# Fitting an antibody to a charged helix and a proline-bearing loop

This site on a putative pterin-4-alpha-carbinolamine dehydratase from Pseudomonadota poses an awkward chemical problem. Glutamates and arginines sit close together on its helices, so a charge that complements one can repel another. Beside them runs a loop offering mostly small side chains, a proline ring and backbone. The binder is an antibody Fv that has to suit both surfaces.

Target: MSEDLASQTCTPCRGGVPPLTPDEAEALLPQAPGWDLVDGATRLERRFSFANFAEALAFVDRVGQLAEEQGHHPEISFGWGHATVSWRTKKIKGLHRNDFIMAVRSGELVG

Starting antibody: VH: EVQLVESGGGLVKPGGSLKLSCAASGFTRYYPEMSWVRQTPEKRLEWVAMIDAASSRIYYPDSVKGRFTISRDNAKNTLYLQMSSLRSEDTAMYYCARSKPAAILAYWGQGTLVTVSA VL: DIQMTQSPASQSASLGESVTITCLASQTIFDNLAWYQQKPGKSPQLLIYAADFLEDGVPSRFSGSGSGTKFSFKISSLQAEDFVSYYCQQDFSYPLTFGGGTKLEIK

This is the structural model for those sequences.
């Protein structure tokens, strides 16, 4: 199947679309190593570690660029030596395929 | 306003090489994904390369893989396509394209013609 | 690779009529489908993205629909400038692929 999330592109999430079920989210999770399903499989979250603040900030900027490119945006908390990135689709109060695409692609930015 | 201007097309013999350029403008803060797309004399559209902002994600179709190399210089806002081992079937109008959210091939230049003929 | 089968290859119609063009994907592409217009001697122009979102500045007589494997593109109340070529394109999976095109001709 051409289900390689890393190569896919986000599209606008339409209203009335149900969020991914926990089973559907669990099936996609192996493609997003290092990410956790949290809040009853309604959010993806991953904490990243760095040597200092400058490296964390540079990573956050790269995630921001990707988010603007794809039109789907995370919540980010970061500080000296760390960044936590959270993906969900607010419109459906849960997870959409976009969230997994972004988790995979943003995780690849730690390089 | 996004503007894309291709250059470097021309007549080349089979087995030859050619390097295309695309001058881009209108970006503000973030660099988009960029692509090359060609249109054959039969009017078929074929995507031939993509590169992301950081030059870390690069894709080609099998028809050009190993012969074409996409690259970019973000400081100059310029996209390149190095073509080698050219064949007659590579004859086409070559377009530069840039992405926007939900559309990988959102904005296109005017094209530059490449003719591969003995 | 995902094959896009576009039909018809050509279509004749009169001013004021409506036409529908179809694209079939060889596997699901969800809603990752775009429609382009190409005037003679010009590059393609994006009309519709994500199956049914109209690009800014595109007249409302153009519309798209579909998801999964079957997609439709409709022009209502044809104007003289609409008698040009149209292409669908999937951007779900690399390699990106296009339909074969539809040339719309005035009767």
């Amino acid at each position: 199947m051409s289900e390689d999330l890393a190569s896919q592109t986000c599209t606008p999430c339409r209203g009335g679309v149900p969020p991914l079920t926990p089973d559907e989210a669990e099936a996609l999770l192996p493609q997003a190593p290092g990410w956790d399903l949290v809040d009853g499989a309604t959010r993806l979250e991953r904490r990243f570690s760095f040597a200092n603040f400058a490296e964390a900030l540079a990573f956050v900027d790269r995630v921001g660029q990707l988010a603007e490119e794809q039109g789907h945006h995370p919540e980010i908390s970061f500080g000296w030596g760390h960044a936590t990135v959270s993906w969900r689709t607010k419109k459906i109060k849960g997870l959409h395929r976009n969230d997994f695409i972004m988790a995979v692609r943003s995780g690849e930015l730690v390089g | 306003e996004v503007q894309l201007v291709e250059s470097g097309g021309g007549l080349v013999k089979p087995g030859g090489s050619l390097k295309l350029s695309c001058a881009a403008s209108g970006f503000t803060r973030y660099y988009p994904e960029m692509s090359w797309v060609r249109q054959t004399p039969e009017k078929r559209l074929e995507w031939v390369a993509m590169i992301d902002a950081a030059s870390s994600r690069i894709y080609y179709p099998d028809s050009v893989k190993g012969r074409f190399t996409i690259s970019r210089d973000n400081a100059k806002n310029t996209l390149y396509l190095q073509m080698s081992s050219l064949r007659s079937e590579d004859t086409a109008m070559y377009y530069c394209a840039r992405s926007k959210p939900a559309a990988i091939l959102a904005y296109w230049g005017q094209g530059t013609l490449v003719t591969v003929s003995a | 690779d995902i094959q896009m089968t576009q039909s018809p290859a050509s279509q004749s119609a009169s001013l004021g009529e409506s036409v529908t063009i179809t694209c079939l994907a060889s596997q699901t592409i969800f809603d990752n489908l775009a429609w382009y217009q190409q005037k003679p001697g010009k590059s393609p122009q994006l009309l519709i993205y994500a199956a049914d979102f109209l690009e800014d500045g595109v007249p409302s007589r153009f519309s798209g629909s579909g998801s999964g494997t079957k997609f439709s593109f409709k022009i209502s109340s044809l104007q003289a400038e609409d008698f040009v070529s149209y292409y669908c394109q999937q951007d779900f999976s690399y390699p990106l692929t296009f339909g074969g095109g539809t040339k719309l001709e005035i009767k």

All structures here are computed, as is every verdict on whether a change helps, hurts or preserves binding; nothing is measured. Numbering runs sequentially along each chain. Antibody residues are marked heavy or light, and unmarked residues belong to the target. Each variant is built on the best design so far, the incumbent, and compared with it.

## 1. Heavy E33Y, light F30Y and light Y94R

Heavy Glu33 forms a salt bridge with the target's Arg105 while lying against the like-charged Glu69. Light Phe30 rests on Arg97, and light Tyr94 grazes Ser7. The predicted affinity with these changes trails the incumbent's. No reliable binding pose emerges. Losing the salt bridge may contribute, but the three changes cannot be separated.

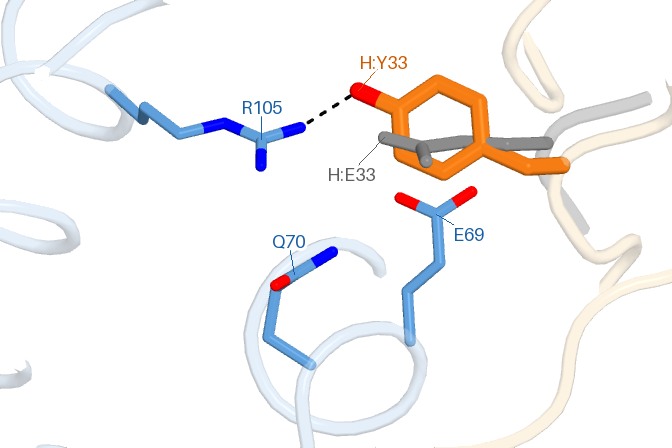
Heavy E33Y near Glu69, Gln70 and Arg105, with the old side chain gray, the new one orange and target residues blue, as in all close-ups. Only one of the repeated predictions is pictured each time, with dashes for its possible hydrogen bonds; the discussion ignores those that don't recur across predictions.

## 2. Heavy Y31M, heavy A102S and light D31L

Heavy Tyr31 makes a backbone hydrogen bond with the target's Gln65, heavy Ala102 brushes Thr9, Cys10 and Gln70, and light Asp31 pairs with Arg14. Versus the incumbent, this variant is predicted to be the weaker binder. Its placement is uncertain. Leucine can neither pair with arginine nor hydrogen-bond through its side chain, which is one possible cost.

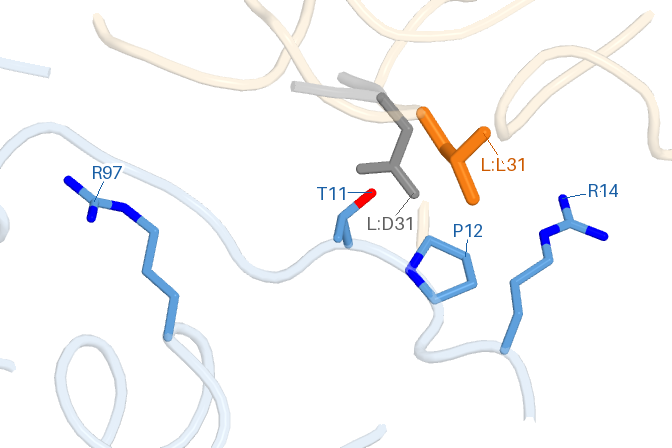
Light D31L with the target's Thr11, Pro12, Arg14 and Arg97.

## 3. Heavy A102G

This removes the methyl group from heavy Ala102, which sits at the edge of contact with Thr9, Cys10 and Gln70. The predicted outcome is essentially no change in affinity. Glycine skims Cys10, Thr11 and Pro12, so the methyl apparently adds little in this background. The incumbent stays.

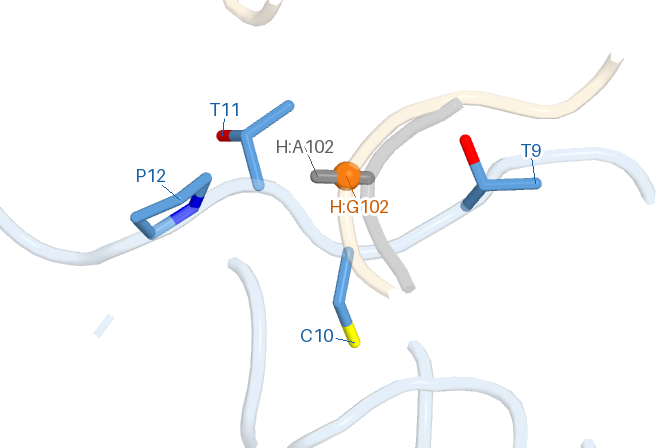
Heavy A102G beside target residues Thr9, Cys10, Thr11 and Pro12.

## 4. Light D52S, F53V and Y94F

Light Asp52 forms a salt bridge with Arg14, light Phe53 lies across Pro12 and Arg14, and light Tyr94 just reaches Ser7. Together the changes seem to diminish computed affinity sharply. The complex has no dependable geometry. Aromatic rings stack well on proline and arginine, so shrinking light Phe53 while removing the neighboring charge plausibly weakens the hold on this loop.

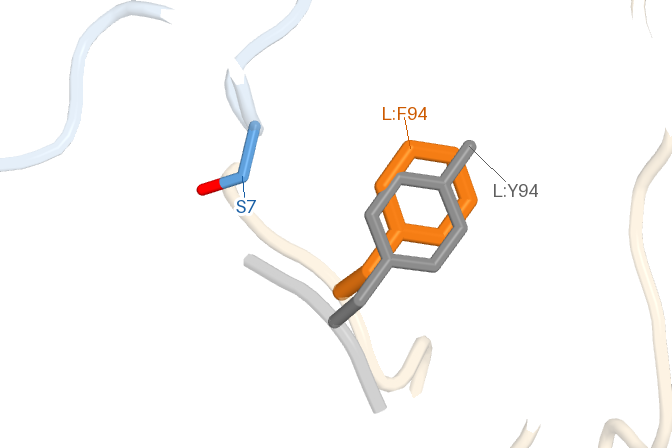
Light Y94F near the target's Ser7.

## 5. Light F53E, S93D and Y94L

Light Phe53 covers Pro12 and Arg14, light Ser93 has no lasting contact, and light Tyr94 is marginal at Ser7. With all three replaced, predicted binding worsens greatly. No pose is convincing. Glutamate could in principle pair with Arg14, but it is a poor cover for proline. The other two changes may share the blame.

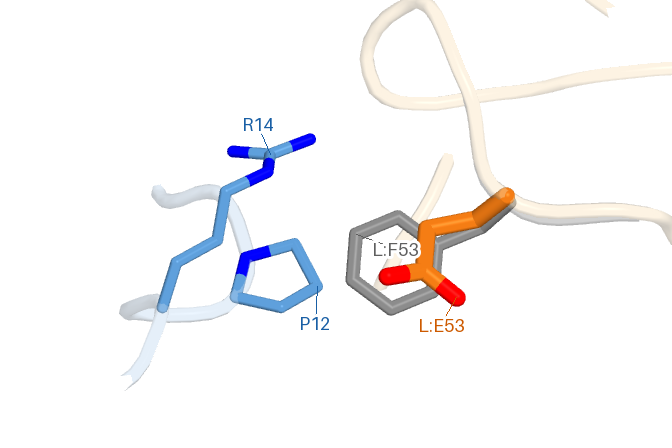
Light F53E laid onto the earlier design's pose, with the target's Pro12 and Arg14.

## 6. Light F30D

Aspartate replaces the ring of light Phe30, which rests against the target's Arg97. The affinity predicted for F30D falls far below the incumbent's. The antibody no longer finds a well-defined position, and here a single change is responsible. An acid beside an arginine looks attractive, but the broad ring probably supplies packing that a short, strongly hydrated carboxylate cannot replace.

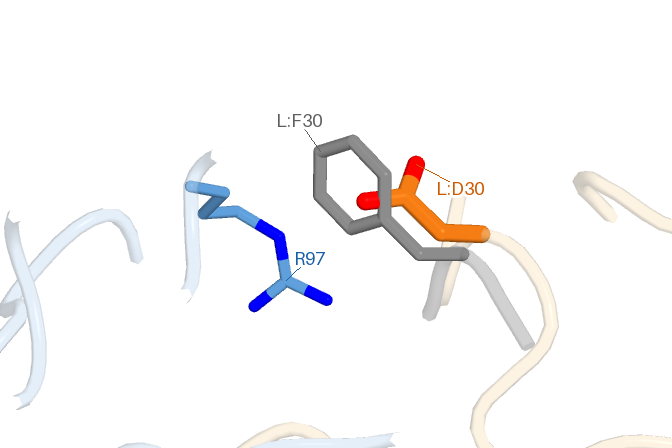
Light F30D placed on the earlier design's pose beside the target's Arg97.

## 7. Light D52Q

This change neutralizes light Asp52, a salt-bridge partner of Arg14. Versus the incumbent, the variant is predicted to be about an equally good binder. Glutamine lies against Arg14, while the backbone hydrogen bond between light Ala50 and that arginine disappears. Packing may offset the lost polar contacts, and the charge here looks dispensable. The change is not carried forward.

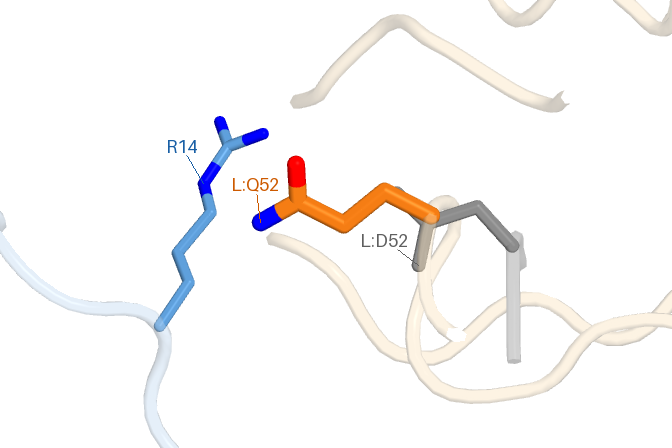
Light D52Q next to the target's Arg14.

## 8. Heavy R57H, light N32Y and light F92Y

Heavy Arg57 hydrogen-bonds to the Ala6 backbone, pairs with Glu108 and lies against Arg105 despite their like charges. Light Asn32 contacts Thr11, and light Phe92 contacts Gln8. The predicted outcome is a large loss of affinity. The binding mode is unresolved. Histidine lacks arginine's reach and dependable charge, and the tyrosines add bulk, so several causes are possible.

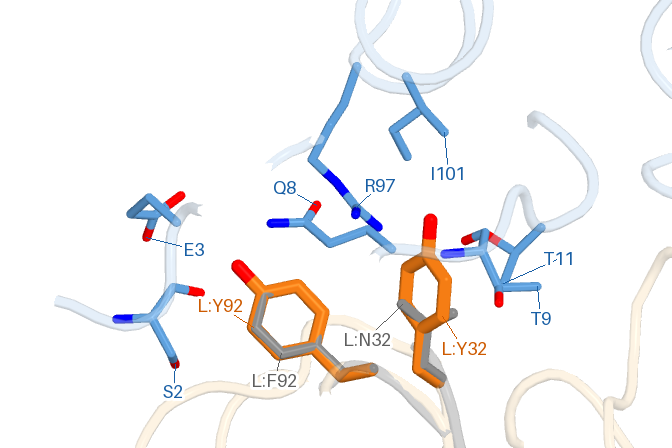
Light N32Y and F92Y laid onto the earlier design's pose, with target residues including Gln8, Thr9, Thr11 and Arg97.

## 9. Light Q27L

Light Gln27, in CDR-L1, has no persistent contact with the target. Q27L seems to leave computed affinity about intact. Leucine makes no lasting contact either, which suggests that this position lies outside the working interface. The incumbent is kept.

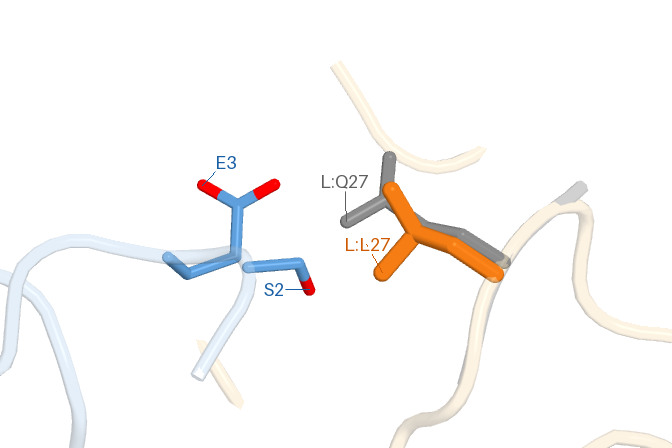
Light Q27L with the target's Ser2 and Glu3.

## 10. Heavy Y30N, heavy E33H and light F30E

Heavy Tyr30 lies on Gln65 and Glu68, heavy Glu33 touches Glu69 and pairs with Arg105, and light Phe30 rests on Arg97. With these replacements, predicted binding worsens.

Heavy Asn30 falls out of contact, and heavy His33 only brushes Glu69, Gln70 and Arg105. Light Glu30 both packs against Arg97 and forms a salt bridge with it, and heavy Tyr59 gains a hydrogen bond to the Ala6 backbone. Those gains apparently fail to pay for what the three original side chains provide.

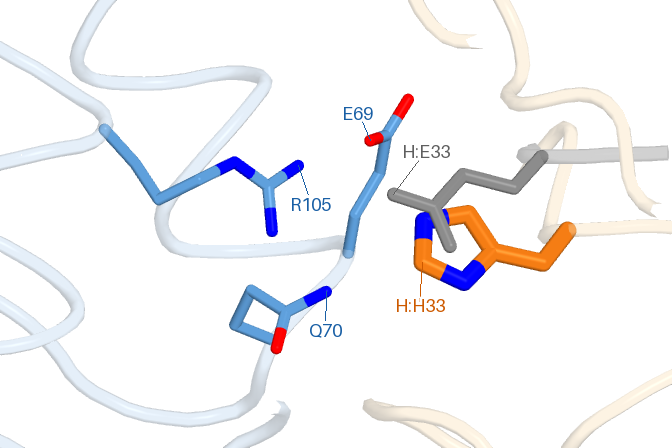
Heavy E33H among the target's Glu69, Gln70 and Arg105.

## 11. Heavy Y30I, light F30N and light D52S

The outgoing residues are heavy Tyr30 on Gln65 and Glu68, light Phe30 on Arg97, and light Asp52 paired with Arg14. This variant's predicted affinity lags far behind the incumbent's. Its pose is unreliable. Light F30N is a reasonable suspect, since asparagine is as short as the aspartate in variant 6, but it is not tested alone.

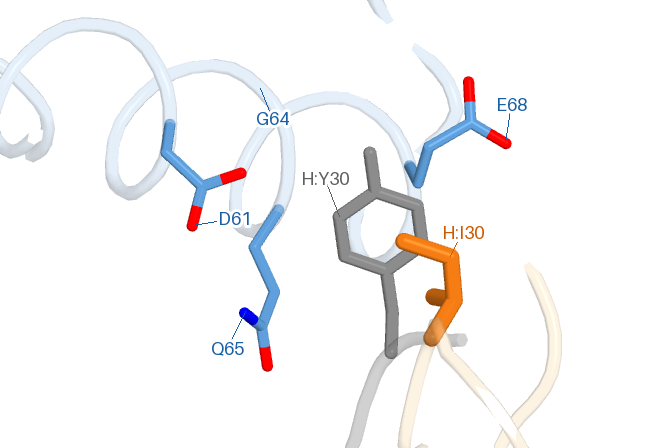
Heavy Y30I near target residues Asp61, Gly64, Gln65 and Glu68.

## 12. Heavy Y30W, heavy I104E and light D52S

Heavy Tyr30 contacts Gln65 and Glu68, heavy Ile104 makes no regular contact, and light Asp52 pairs with Arg14. Versus the incumbent, this is predicted to be a much weaker binder. No trustworthy pose is available to explain why. Light D52S appears in variants 4 and 11 too, but always in company, so its own effect is unknown.

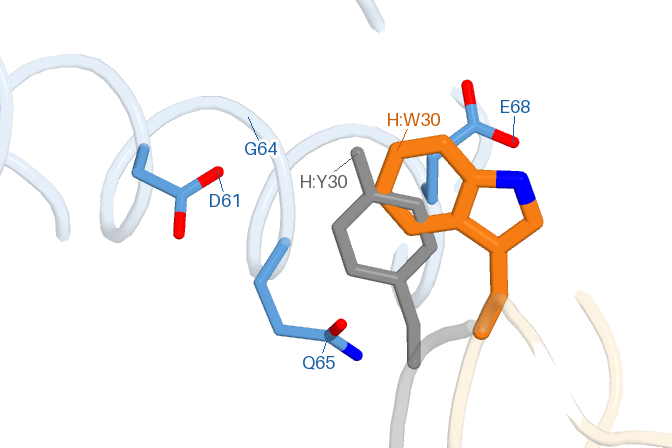
Heavy Y30W with the target's Asp61, Gly64, Gln65 and Glu68.

## 13. Heavy E33K, light F92S and light Y94S

Heavy Glu33 sits between Glu69 and Arg105, light Phe92 lies on Gln8, and light Tyr94 grazes Ser7. The predicted outcome is a steep loss of affinity. The arrangement of the complex is uncertain. Lysine could favor Glu69 but would repel Arg105, and the serines strip two rings from CDR-L3. Either effect could matter.

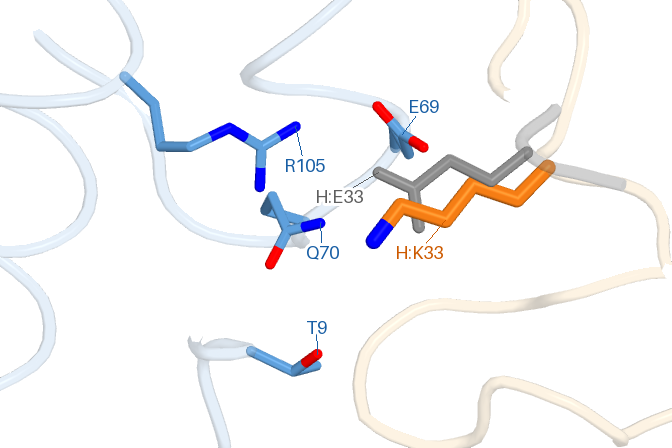
Heavy E33K with target residues Thr9, Glu69, Gln70 and Arg105.

## 14. Heavy D52N

Heavy Asp52, in CDR-H2, has no sustained target contact, and the change swaps its carboxylate for an amide of similar size. D52N seems to enhance computed affinity. Asparagine lightly touches Glu69, and heavy Tyr59 gains a hydrogen bond to the Ala6 backbone. The likely reason is less repulsion, since both the target's Glu69 and heavy Glu33 already bring negative charge to this area. This variant becomes the incumbent.

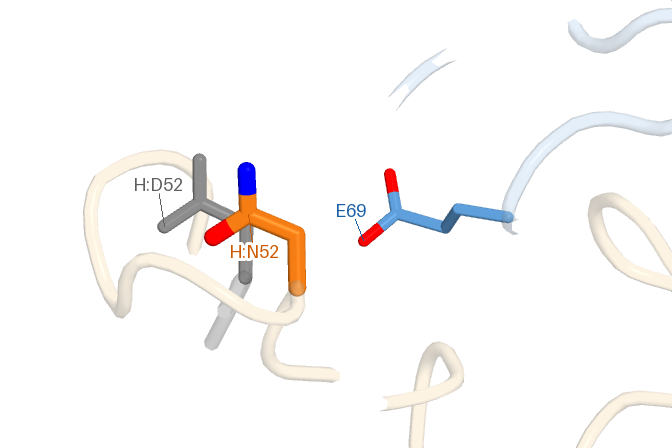
Heavy D52N beside the target's Glu69.

## 15. Heavy P32F

Heavy Pro32, in CDR-H1, does not steadily touch the target. With phenylalanine in its place, predicted binding improves. The new ring lies against Glu69, probably adding surface contact without adding charge. Removing proline may also let the loop settle differently. P32F joins heavy D52N in the incumbent.

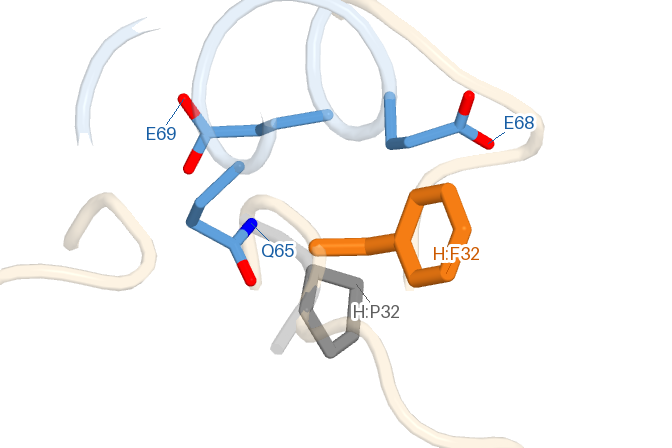
Heavy P32F near the target's Gln65, Glu68 and Glu69.

## 16. Heavy A102V

In the current incumbent, heavy Ala102 nestles against Cys10 and shares a backbone-to-backbone hydrogen bond with Glu69. The affinity predicted for A102V is far below the incumbent's.

Valine contacts Pro12 instead, and its neighbors shift. Heavy Ile104 moves from Pro12 to Thr9, heavy Ala103 loses Thr9, and light Asn32 loses its hydrogen bond to the Thr9 backbone. Heavy Glu33 gains a backbone hydrogen bond with Glu69. Given that glycine is tolerated in variant 3, the branched side chain is probably too bulky for CDR-H3 to keep its seat.

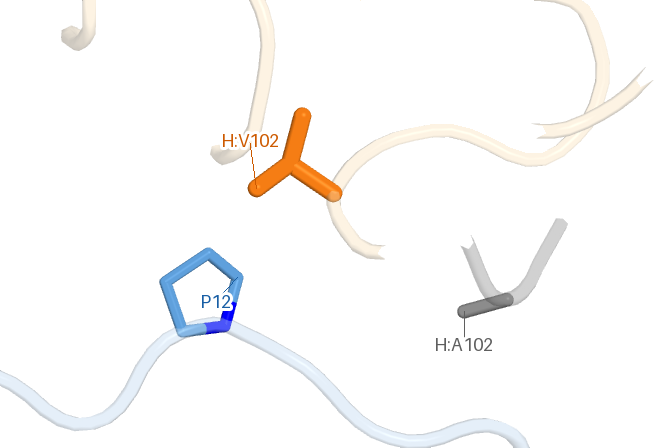
Heavy A102V by the target's Pro12, with the old binder laid onto the new pose.

## 17. Heavy P101I, light D31N and light S93T

Heavy Pro101 lies on Gln70 and Gly71, light Asp31 pairs with Arg14, and light Ser93 brushes Ser7 and Gln8. Versus the incumbent, this variant is predicted to be the stronger binder.

Heavy Ile101 spans Pro12 and Gly71. Light Asn31 hydrogen-bonds to the Pro12 backbone, and light Thr93 to the Ser7 backbone. Heavy Tyr31 gives up its backbone bond with Gln65 and packs along Gln65, Glu68 and Glu69, while heavy Tyr30 lets go of Gln65 and Glu68. A closer fit to the target loop may outweigh the lost salt bridge, though no single change can take the credit. All three are kept.

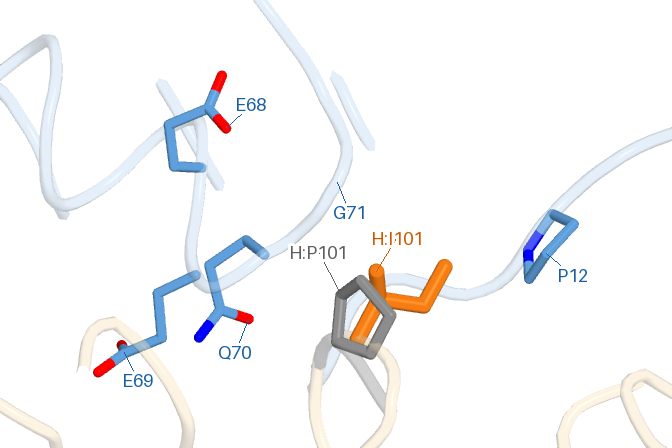
Heavy P101I with target residues Pro12, Glu68, Glu69, Gln70 and Gly71.

## What this target wants from a binder

The best design is variant 17, which carries heavy P32F, D52N and P101I with light D31N and S93T. It is predicted to bind far better than the starting antibody, with a confidently modelled interface.

Final antibody: VH: EVQLVESGGGLVKPGGSLKLSCAASGFTRYYFEMSWVRQTPEKRLEWVAMINAASSRIYYPDSVKGRFTISRDNAKNTLYLQMSSLRSEDTAMYYCARSKIAAILAYWGQGTLVTVSA VL: DIQMTQSPASQSASLGESVTITCLASQTIFNNLAWYQQKPGKSPQLLIYAADFLEDGVPSRFSGSGSGTKFSFKISSLQAEDFVSYYCQQDFTYPLTFGGGTKLEIK

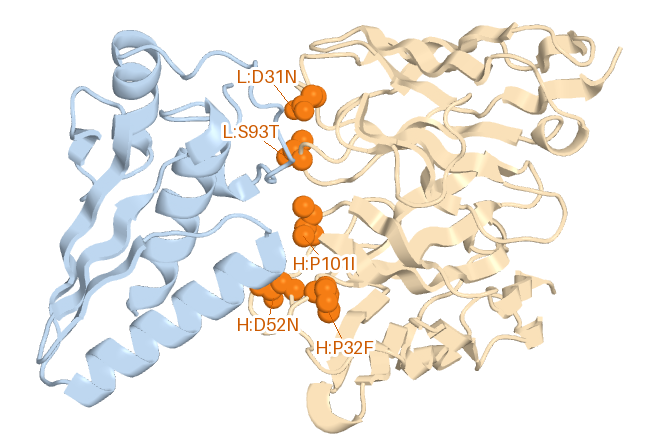
The whole final complex, with the target pale blue, the binder pale orange and side chains that differ from the start as orange spheres.

Along the target loop, the predictions favor packing and neutral hydrogen bonds. Light Phe53, Tyr49 and Ala50 gather around Pro12 with heavy Ile101. Light Asn31, Asn32, Phe92 and Thr93 bond to the loop's backbone. Light Phe30 and Phe92 cover Arg97, and the ring at light 30 has the most direct support. The salt bridges to Arg14 look negotiable, each being individually absent from a variant that holds or improves.

On the helices, the favored design keeps heavy Glu33 against Arg105, heavy Arg57 against Glu108, and heavy Tyr31 along Gln65, Glu68 and Glu69, although none is tested alone. Near Glu69, the predictions prefer neutral asparagine at heavy 52 and phenylalanine at heavy 32, even though neither keeps a steady contact in the final model. Heavy 102 should stay small.

The predictions argue against branching at heavy 102, extra negative charge near Glu69, and trading a well-seated aromatic ring for an acid just because an arginine is nearby.